Student: How does a nanobody grip a surface that mixes acidic and polar side chains with small hydrophobic patches, spread over helix, strand and loop? That is the problem posed by this SpoIIAA-like protein from Reichenbachiella.

The target: MSVEIISYKDISIIYTNLSGLAKEEGFEVLQEAVDVISQYPPKSVYSLINVEGIKINSAFIDEIKRVGKSNAPYVKGTAAVGLTSMTKLIARTMIKFTGRKAELFDTVEDAKEWLYLVHMGEK

The starting nanobody: QWQLVESGGGLVQAGGSLRLSCTASGRITSSDMFGWYRQTAGNEREWVAFIDFNNITPYADSVKGRFTISRDNAKNTVYLQMNSLKPEDTAVYYCARKARSAGSKKKKDYWGQGTPVTVSS

Computed backbone of the complex, before any changes:
């Protein structure tokens, strides 16, 4: 339920699983992810976040913005899963304005593969 | 108490090879992550190679394919094999243990003293 460093093909993916967590626990796990990611060299991290079942409100959006800013120097790509069709549209707009390499997926499997393609320079 | 000591640096001609060692005074475990960094005069340290929990080893683009990081936990040692050396690889090389930050009990990064490498043309 916490942050995991998982291997996929020849990359490590920092997997932040918020699914099923209360708000306070979710914020604690997000901070743990910041701490783990900061151990890595700049522009070397592939991040996957699962927000299944999390209420998307202004407090959560603010926390995601803070975490994203903290992680930006280290991350080459970010994939997210667990958004609804409605909240995906909002998230895509936010991704476009920040200019960060980020994308939304329906499954963890597709998210992992996309992060690998980012690693290979294909995305 | 915890110390890292680099060795294996020196003068080498372009195209040559060196193997750097980084020996810890304390026990290395599978949960430790390590990096090699280098620094030239007047510049910030730059990362070169990293080895994480899963032994995944990202490299800086400038050394990819030429340098290999590895570790031998039984010997408390991390290595950097440097092949096909170029004059631009000239630097002081540092190894570091990257600490996991954990709430109120934050562990620090540990750095070695550095070992100089000079690559002549």
């Amino acid at each position: 339920m916490s942050v995991e460093i998982i291997s996929y093909k020849d990359i490590s993916i920092i997997y932040t699983n918020l699914s099923g967590l209360a708000k306070e626990e979710g914020f604690e796990v997000l901070q743990e992810a910041v701490d783990v990611i900061s151990q890595y060299p700049p522009k070397s991290v592939y991040s996957l976040i699962n927000v299944e079942g999390i209420k998307i409100n202004s407090a959560f959006i603010d926390e995601i913005k803070r975490v994203g800013k903290s992680n930006a120097p280290y991350v080459k790509g970010t994939a997210a899963v667990g958004l609804t069709s409605m909240t995906k549209l909002i998230a895509r707009t936010m991704i476009k304005f920040t200019g960060r390499k980020a994308e939304l997926f329906d499954t963890v499997e597709d998210a992992k593969e996309w992060l690998y393609l980012v690693h290979m320079g294909e995305k | 108490q915890w110390q890292l000591v680099e060795s294996g640096g020196g003068l080498v001609q372009a195209g040559g090879s060196l193997r750097l060692s980084c020996t810890a005074s304390g026990r290395i475990t599978s949960s430790d992550m390590f990096g090699w960094y280098r620094q030239t005069a007047g510049n910030e340290r730059e990362w070169v190679a990293f080895i994480d929990f899963n032994n995944i080893t990202p490299y800086a683009d400038s050394v990819k394919g030429r340098f290999t990081i590895s570790r031998d936990n039984a010997k408390n040692t991390v290595y950097l094999q440097m092949n096909s050396l170029k004059p631009e690889d000239t630097a002081v090389y540092y190894c570091a243990r990257k600490a996991r930050s954990a709430g109120s009990k934050k562990k620090k990064d540990y750095w070695g003293q550095g070992t100089p490498v000079t690559v002549s043309s």

Tutor: The structures and binding changes we can compare are all computed, not measured. Numbering runs sequentially along each chain, without an antibody scheme. Each variant edits the best nanobody so far, called the reference.

Student: The binder's Asp52, in CDR2, hydrogen-bonds to target Ser12 and Tyr40 and rests against that tyrosine. Would D52G be a gain or a loss for binding?

Tutor: A large predicted loss. No reliable bound arrangement emerges, probably because glycine has no side chain to make those bonds.

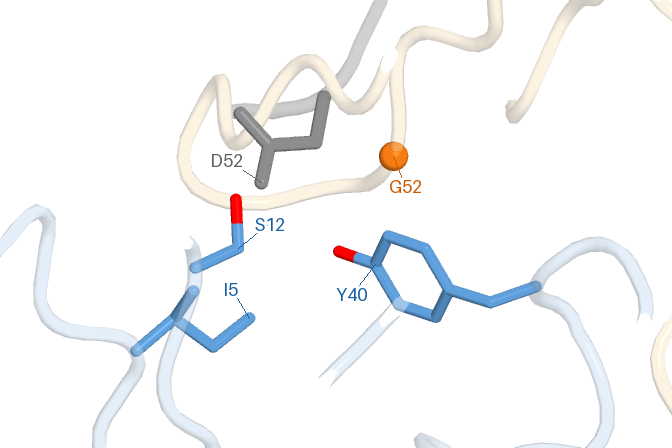
D52G, with the old side chain gray, the new residue orange, and target Ile5, Ser12 and Tyr40 blue. The close-ups each come from a single predicted structure, whose polar contacts are dashed; the description keeps to bonds found in a majority of the models.

Student: True or false: D52M, replacing the same hydrogen-bonding aspartate, would favor binding.

Tutor: False; predicted binding falls sharply. Again the nanobody cannot be placed with confidence, suggesting that hydrophobic bulk cannot replace the carboxylate.

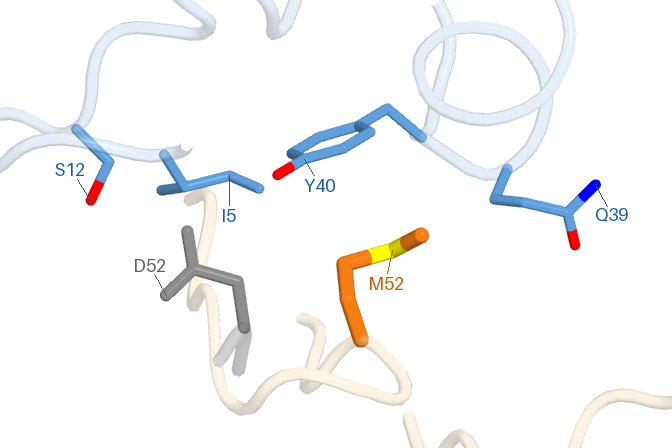
D52M beside target Ser12, Gln39 and Tyr40.

Student: D52Q+N54S+R100V also replaces binder Asn54, which bonds to the target's Ile5 backbone and touches Ser7, and Arg100, which grazes target Val36 and Gln39. Does it strengthen or weaken the complex?

Tutor: It greatly weakens the modelled complex, leaving no dependable placement. Losing Asp52 may suffice, but the three effects cannot be separated.

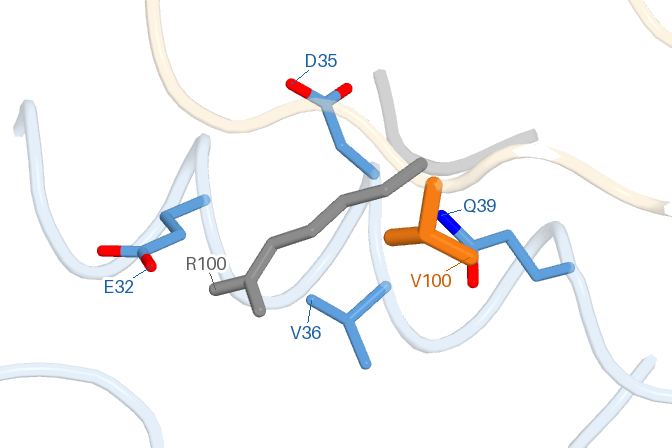
R100V, overlaid on the reference pose, near target Glu32, Val36 and Gln39.

Student: The binder's Lys107, in CDR3, has no lasting target contact. How does K107Y change binding?

Tutor: It boosts predicted binding, and this variant becomes the reference. Tyr107 lies against target Val36 and Gln39 and makes a backbone hydrogen bond to Asp35, while binder Lys105 gains a salt bridge to target Glu32. The ring plausibly settles CDR3 against the helix.

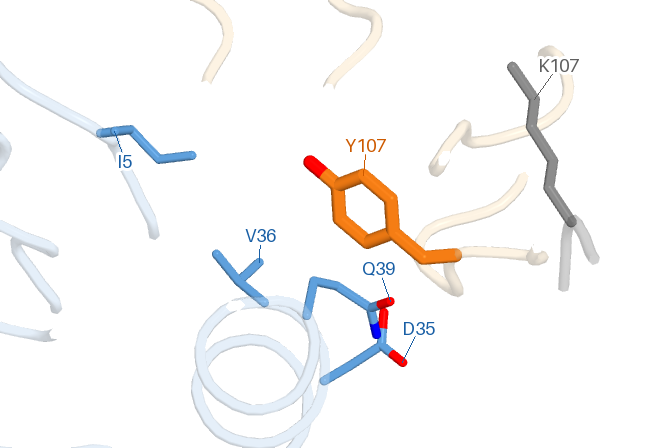
K107Y near target Asp35, Val36 and Gln39, with the old binder overlaid on the new pose.

Student: Binder Phe50 sits against target Gln39, Tyr40 and Pro41. Is binding better after F50W, or not?

Tutor: No, it is predicted to be worse. Tryptophan keeps those partners, but binder Lys98 and Lys106 lose their packing against target Gln39 and Asp35, respectively. The larger ring may nudge CDR3 away.

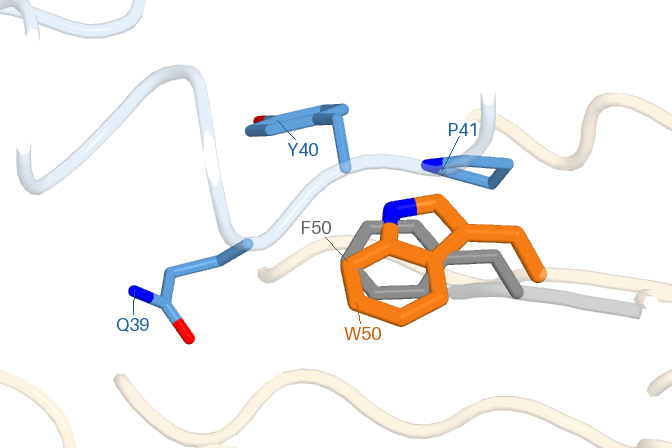
F50W beside target Gln39, Tyr40 and Pro41.

Student: In the reference, Phe53 touches target Ile5, Lys98 hydrogen-bonds to target Gln39, and Lys106 leans on target Asp35. Would F53V+K98R+K106T be a gain or a loss?

Tutor: A predicted gain, and all three edits carry forward. Val53 still meets Ile5, Arg98 lies against Gln39, and Thr106 only brushes Asp35. These contacts don't explain the gain, and no single edit can take credit.

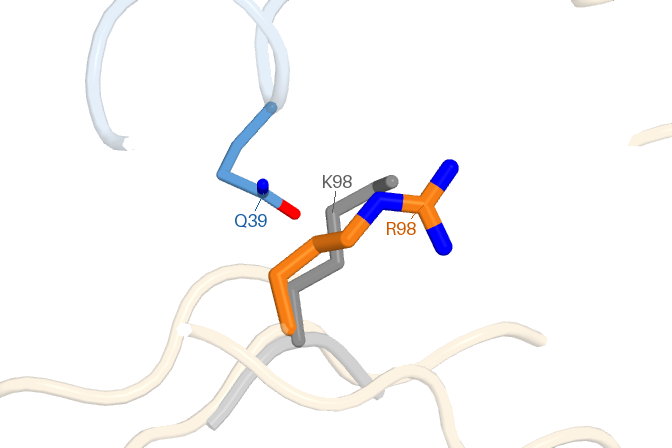
K98R beside target Gln39.

Student: Binder Arg100 now forms a salt bridge with target Glu32. True or false: R100E would favor binding.

Tutor: False; it is expected to disfavor binding. Glu100 finds no stable partner, binder Asn54 loses its bond to target Ile5, and binder Lys105 leaves Glu32. Repulsion between the two glutamates is a likely cause.

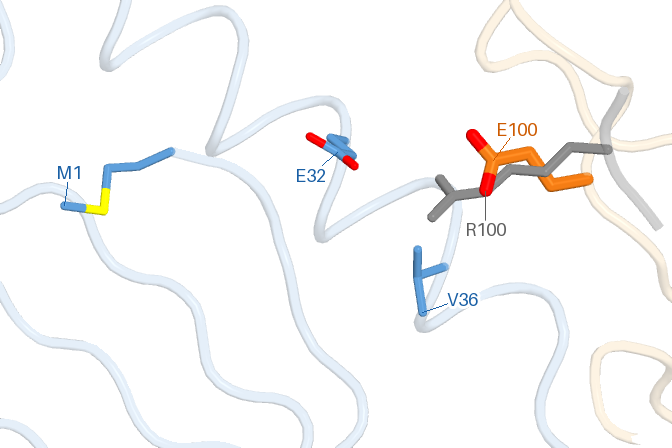
R100E near target Glu32 and Val36.

Student: The binder's Met33, in CDR1, contacts target Gln39 and Tyr40. Does M33V strengthen or weaken the complex?

Tutor: It weakens it greatly in the prediction. Val33 retains only Gln39, and binder Lys105 slips off target Glu32. A short, branched side chain apparently cannot reach Tyr40.

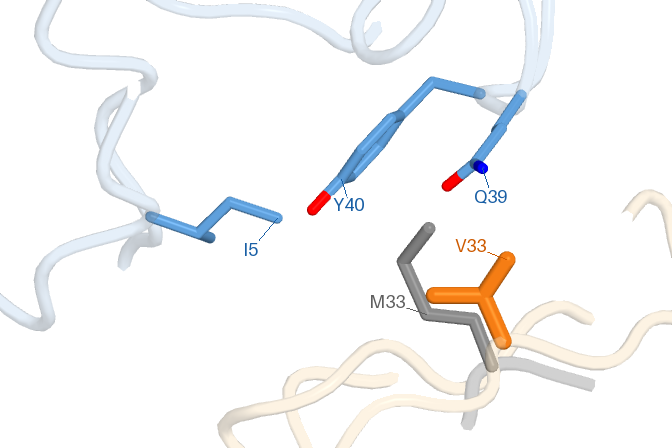
M33V near target Ile5, Gln39 and Tyr40.

Student: Back to binder Phe50, against target Gln39, Tyr40 and Pro41. What does F50Y do to binding?

Tutor: It severely erodes predicted binding. Tyr50 keeps Tyr40 and Pro41 and hydrogen-bonds to the Gln39 backbone, but binder Met33 loses contact with Gln39. Accommodating the hydroxyl may disturb a close fit by more than the bond repays.

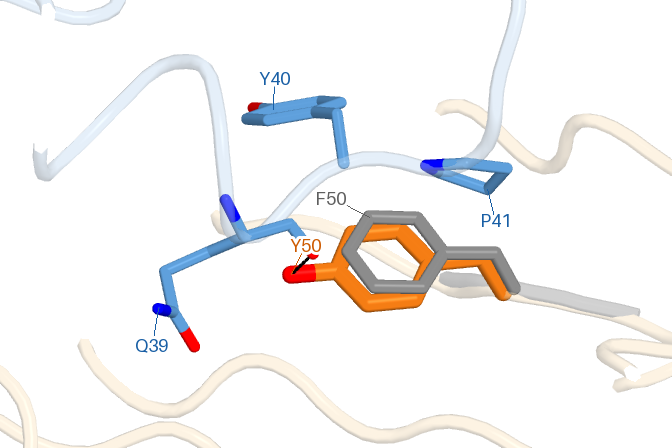
F50Y beside target Gln39, Tyr40 and Pro41.

Student: Binder Ile56 covers target Asp10, Ile11 and Ser12, Arg100 pairs with target Glu32, and Tyr107 rests on target Val36 and Gln39. Is binding better after I56T+R100F+Y107I?

Tutor: No, the computed binding is worse. Thr56 bonds to Ser12 but loses Asp10, Phe100 meets target Ile5 and Val36, and Ile107 touches target Asp35 and Gln39. The missing salt bridge may contribute, though the edits aren't isolated.

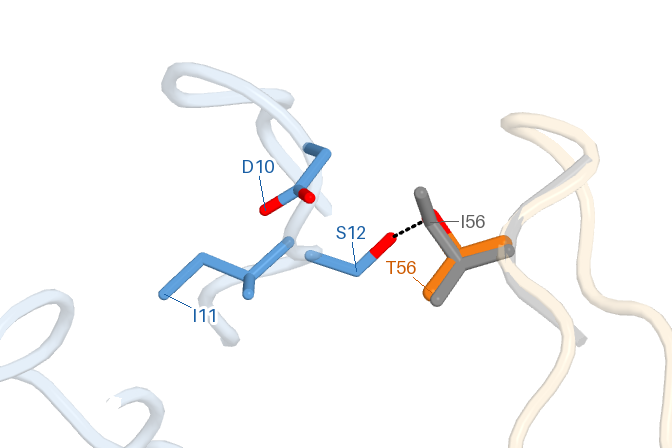
I56T beside target Asp10, Ile11 and Ser12.

Student: Binder Pro58 touches target Ser44. Would P58Y be a gain or a loss?

Tutor: A predicted gain, making this the reference. Tyr58 keeps Ser44 and also reaches target Tyr40, although binder Ile56 loses target Ser12. The added aromatic packing probably outweighs that loss.

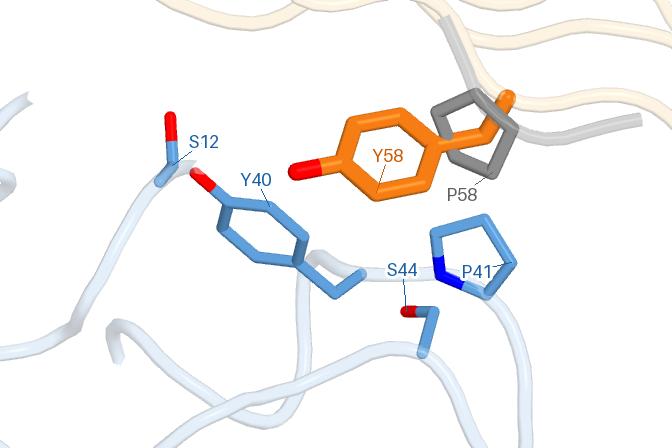
P58Y near target Tyr40, Pro41 and Ser44.

Student: Binder Thr57 makes no consistent target contact. True or false: T57P would favor binding.

Tutor: False; predicted binding is about the same, so the reference stays. Proline doesn't engage the target either, and the loop seems to tolerate it.

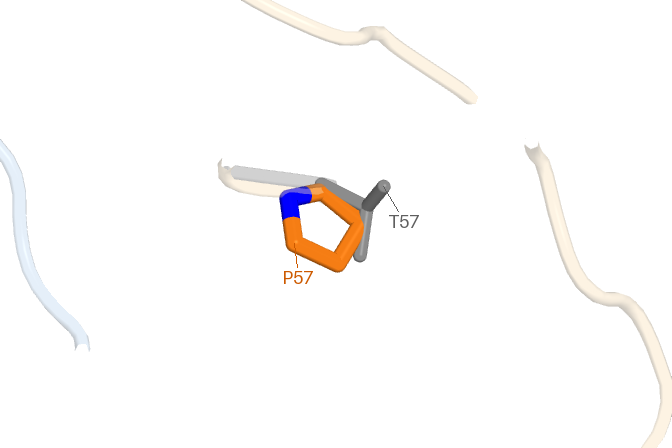
T57P, with no target residue close enough to draw.

Student: Binder Ile56 now touches target Asp10 and Ile11. Does I56H strengthen or weaken the complex?

Tutor: Neither appreciably, as modelled, so Ile56 stays. Histidine keeps both contacts and adds hydrogen bonds to target Ser7, Ser12 and the backbone of Ile11 and Ser12. Those may merely repay the cost of stripping water from polar groups.

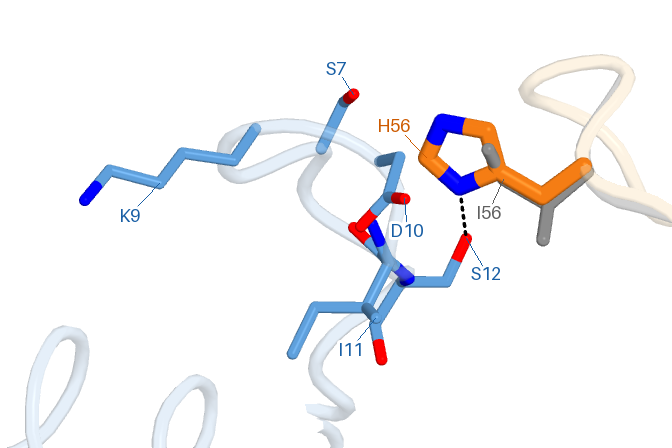
I56H near target Ser7, Asp10, Ile11 and Ser12.

Student: Binder Asp52 still bonds to target Ser12 and Tyr40. How does D52P change binding?

Tutor: It sharply erodes expected binding. Proline touches Tyr40 but makes neither bond, and binder Asn54 loses target Ile5 and Ser7. Aspartate likely helps position this stretch of CDR2.

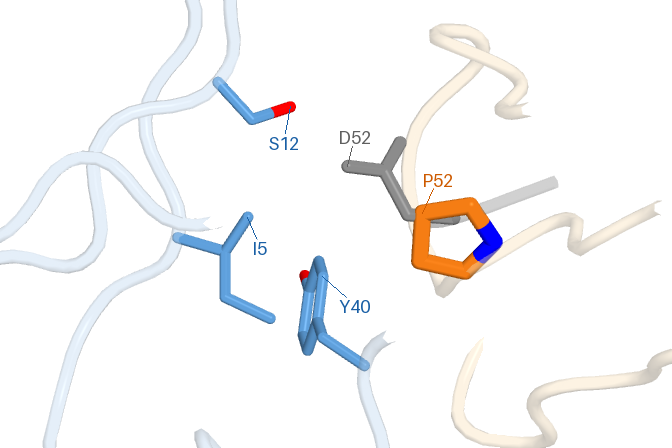
D52P near target Ile5, Ser12 and Tyr40.

Student: Binder Phe50 meets target Gln39, Tyr40 and Pro41, Tyr58 meets target Tyr40 and Ser44, and Arg100 pairs with target Glu32. Is binding better after F50I+Y58V+R100Y?

Tutor: No, it is predicted to be far worse. Ile50 and Val58 reach only Pro41, and Tyr100 has no lasting partner. Uncovering Tyr40 and breaking the salt bridge could both matter.

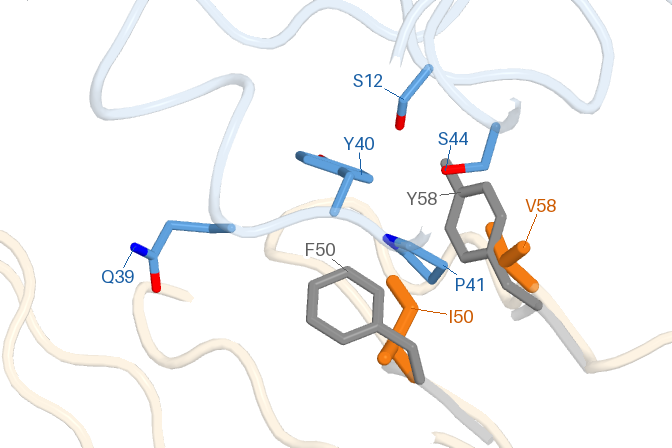
F50I+Y58V near target Gln39, Tyr40, Pro41 and Ser44.

Student: Would D52H, replacing the aspartate bonded to target Ser12 and Tyr40, be a gain or a loss?

Tutor: A large predicted loss. The nanobody shifts, His52 bonds to target Gln39 instead, and binder Met33 and Phe50 both lose Tyr40. Histidine apparently cannot reproduce the small carboxylate's geometry.

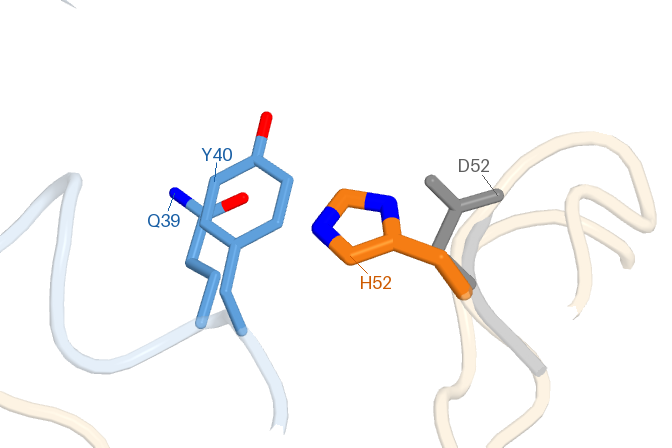
D52H near target Gln39 and Tyr40, with the old binder overlaid on the new pose.

Student: Which design is best overall?

Tutor: The one carrying F53V+P58Y+K98R+K106T+K107Y, with a confidently modelled interface and far better predicted binding than the start.

Its sequence: QWQLVESGGGLVQAGGSLRLSCTASGRITSSDMFGWYRQTAGNEREWVAFIDVNNITYYADSVKGRFTISRDNAKNTVYLQMNSLKPEDTAVYYCARRARSAGSKTYKDYWGQGTPVTVSS

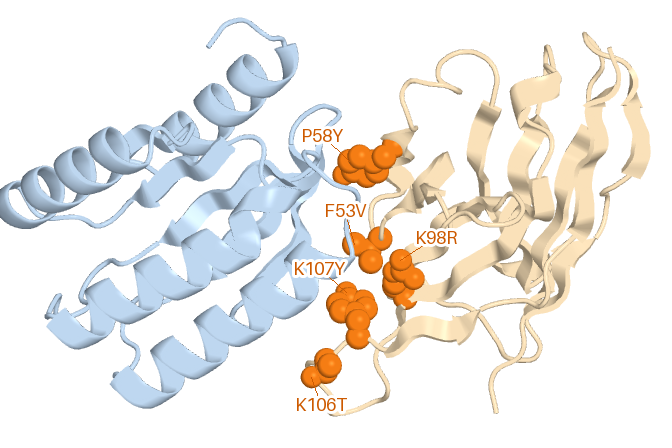
The final complex, with the target pale blue, the binder pale orange, and side chains that differ from the start as orange spheres.

Student: So what does this target want from a binder?

Tutor: The predictions favor surrounding target Gln39, Tyr40 and Pro41. On the binder, that means Asp52 for hydrogen bonds to target Ser12 and Tyr40, a long hydrophobic Met33, an unsubstituted ring at Phe50, and an aromatic Tyr58. Framework Trp47 covers target Pro41 and Pro42, though no variant tests it.

Along the target's helix, they favor binder Tyr107 against Val36 and Gln39, and a positive Arg100 facing Glu32. Binder positions 56 and 57 tolerate some change.

They disfavor replacing Asp52, shortening Met33, enlarging Phe50 or making position 100 acidic. Extra hydrogen bonds alone do not ensure better predicted binding.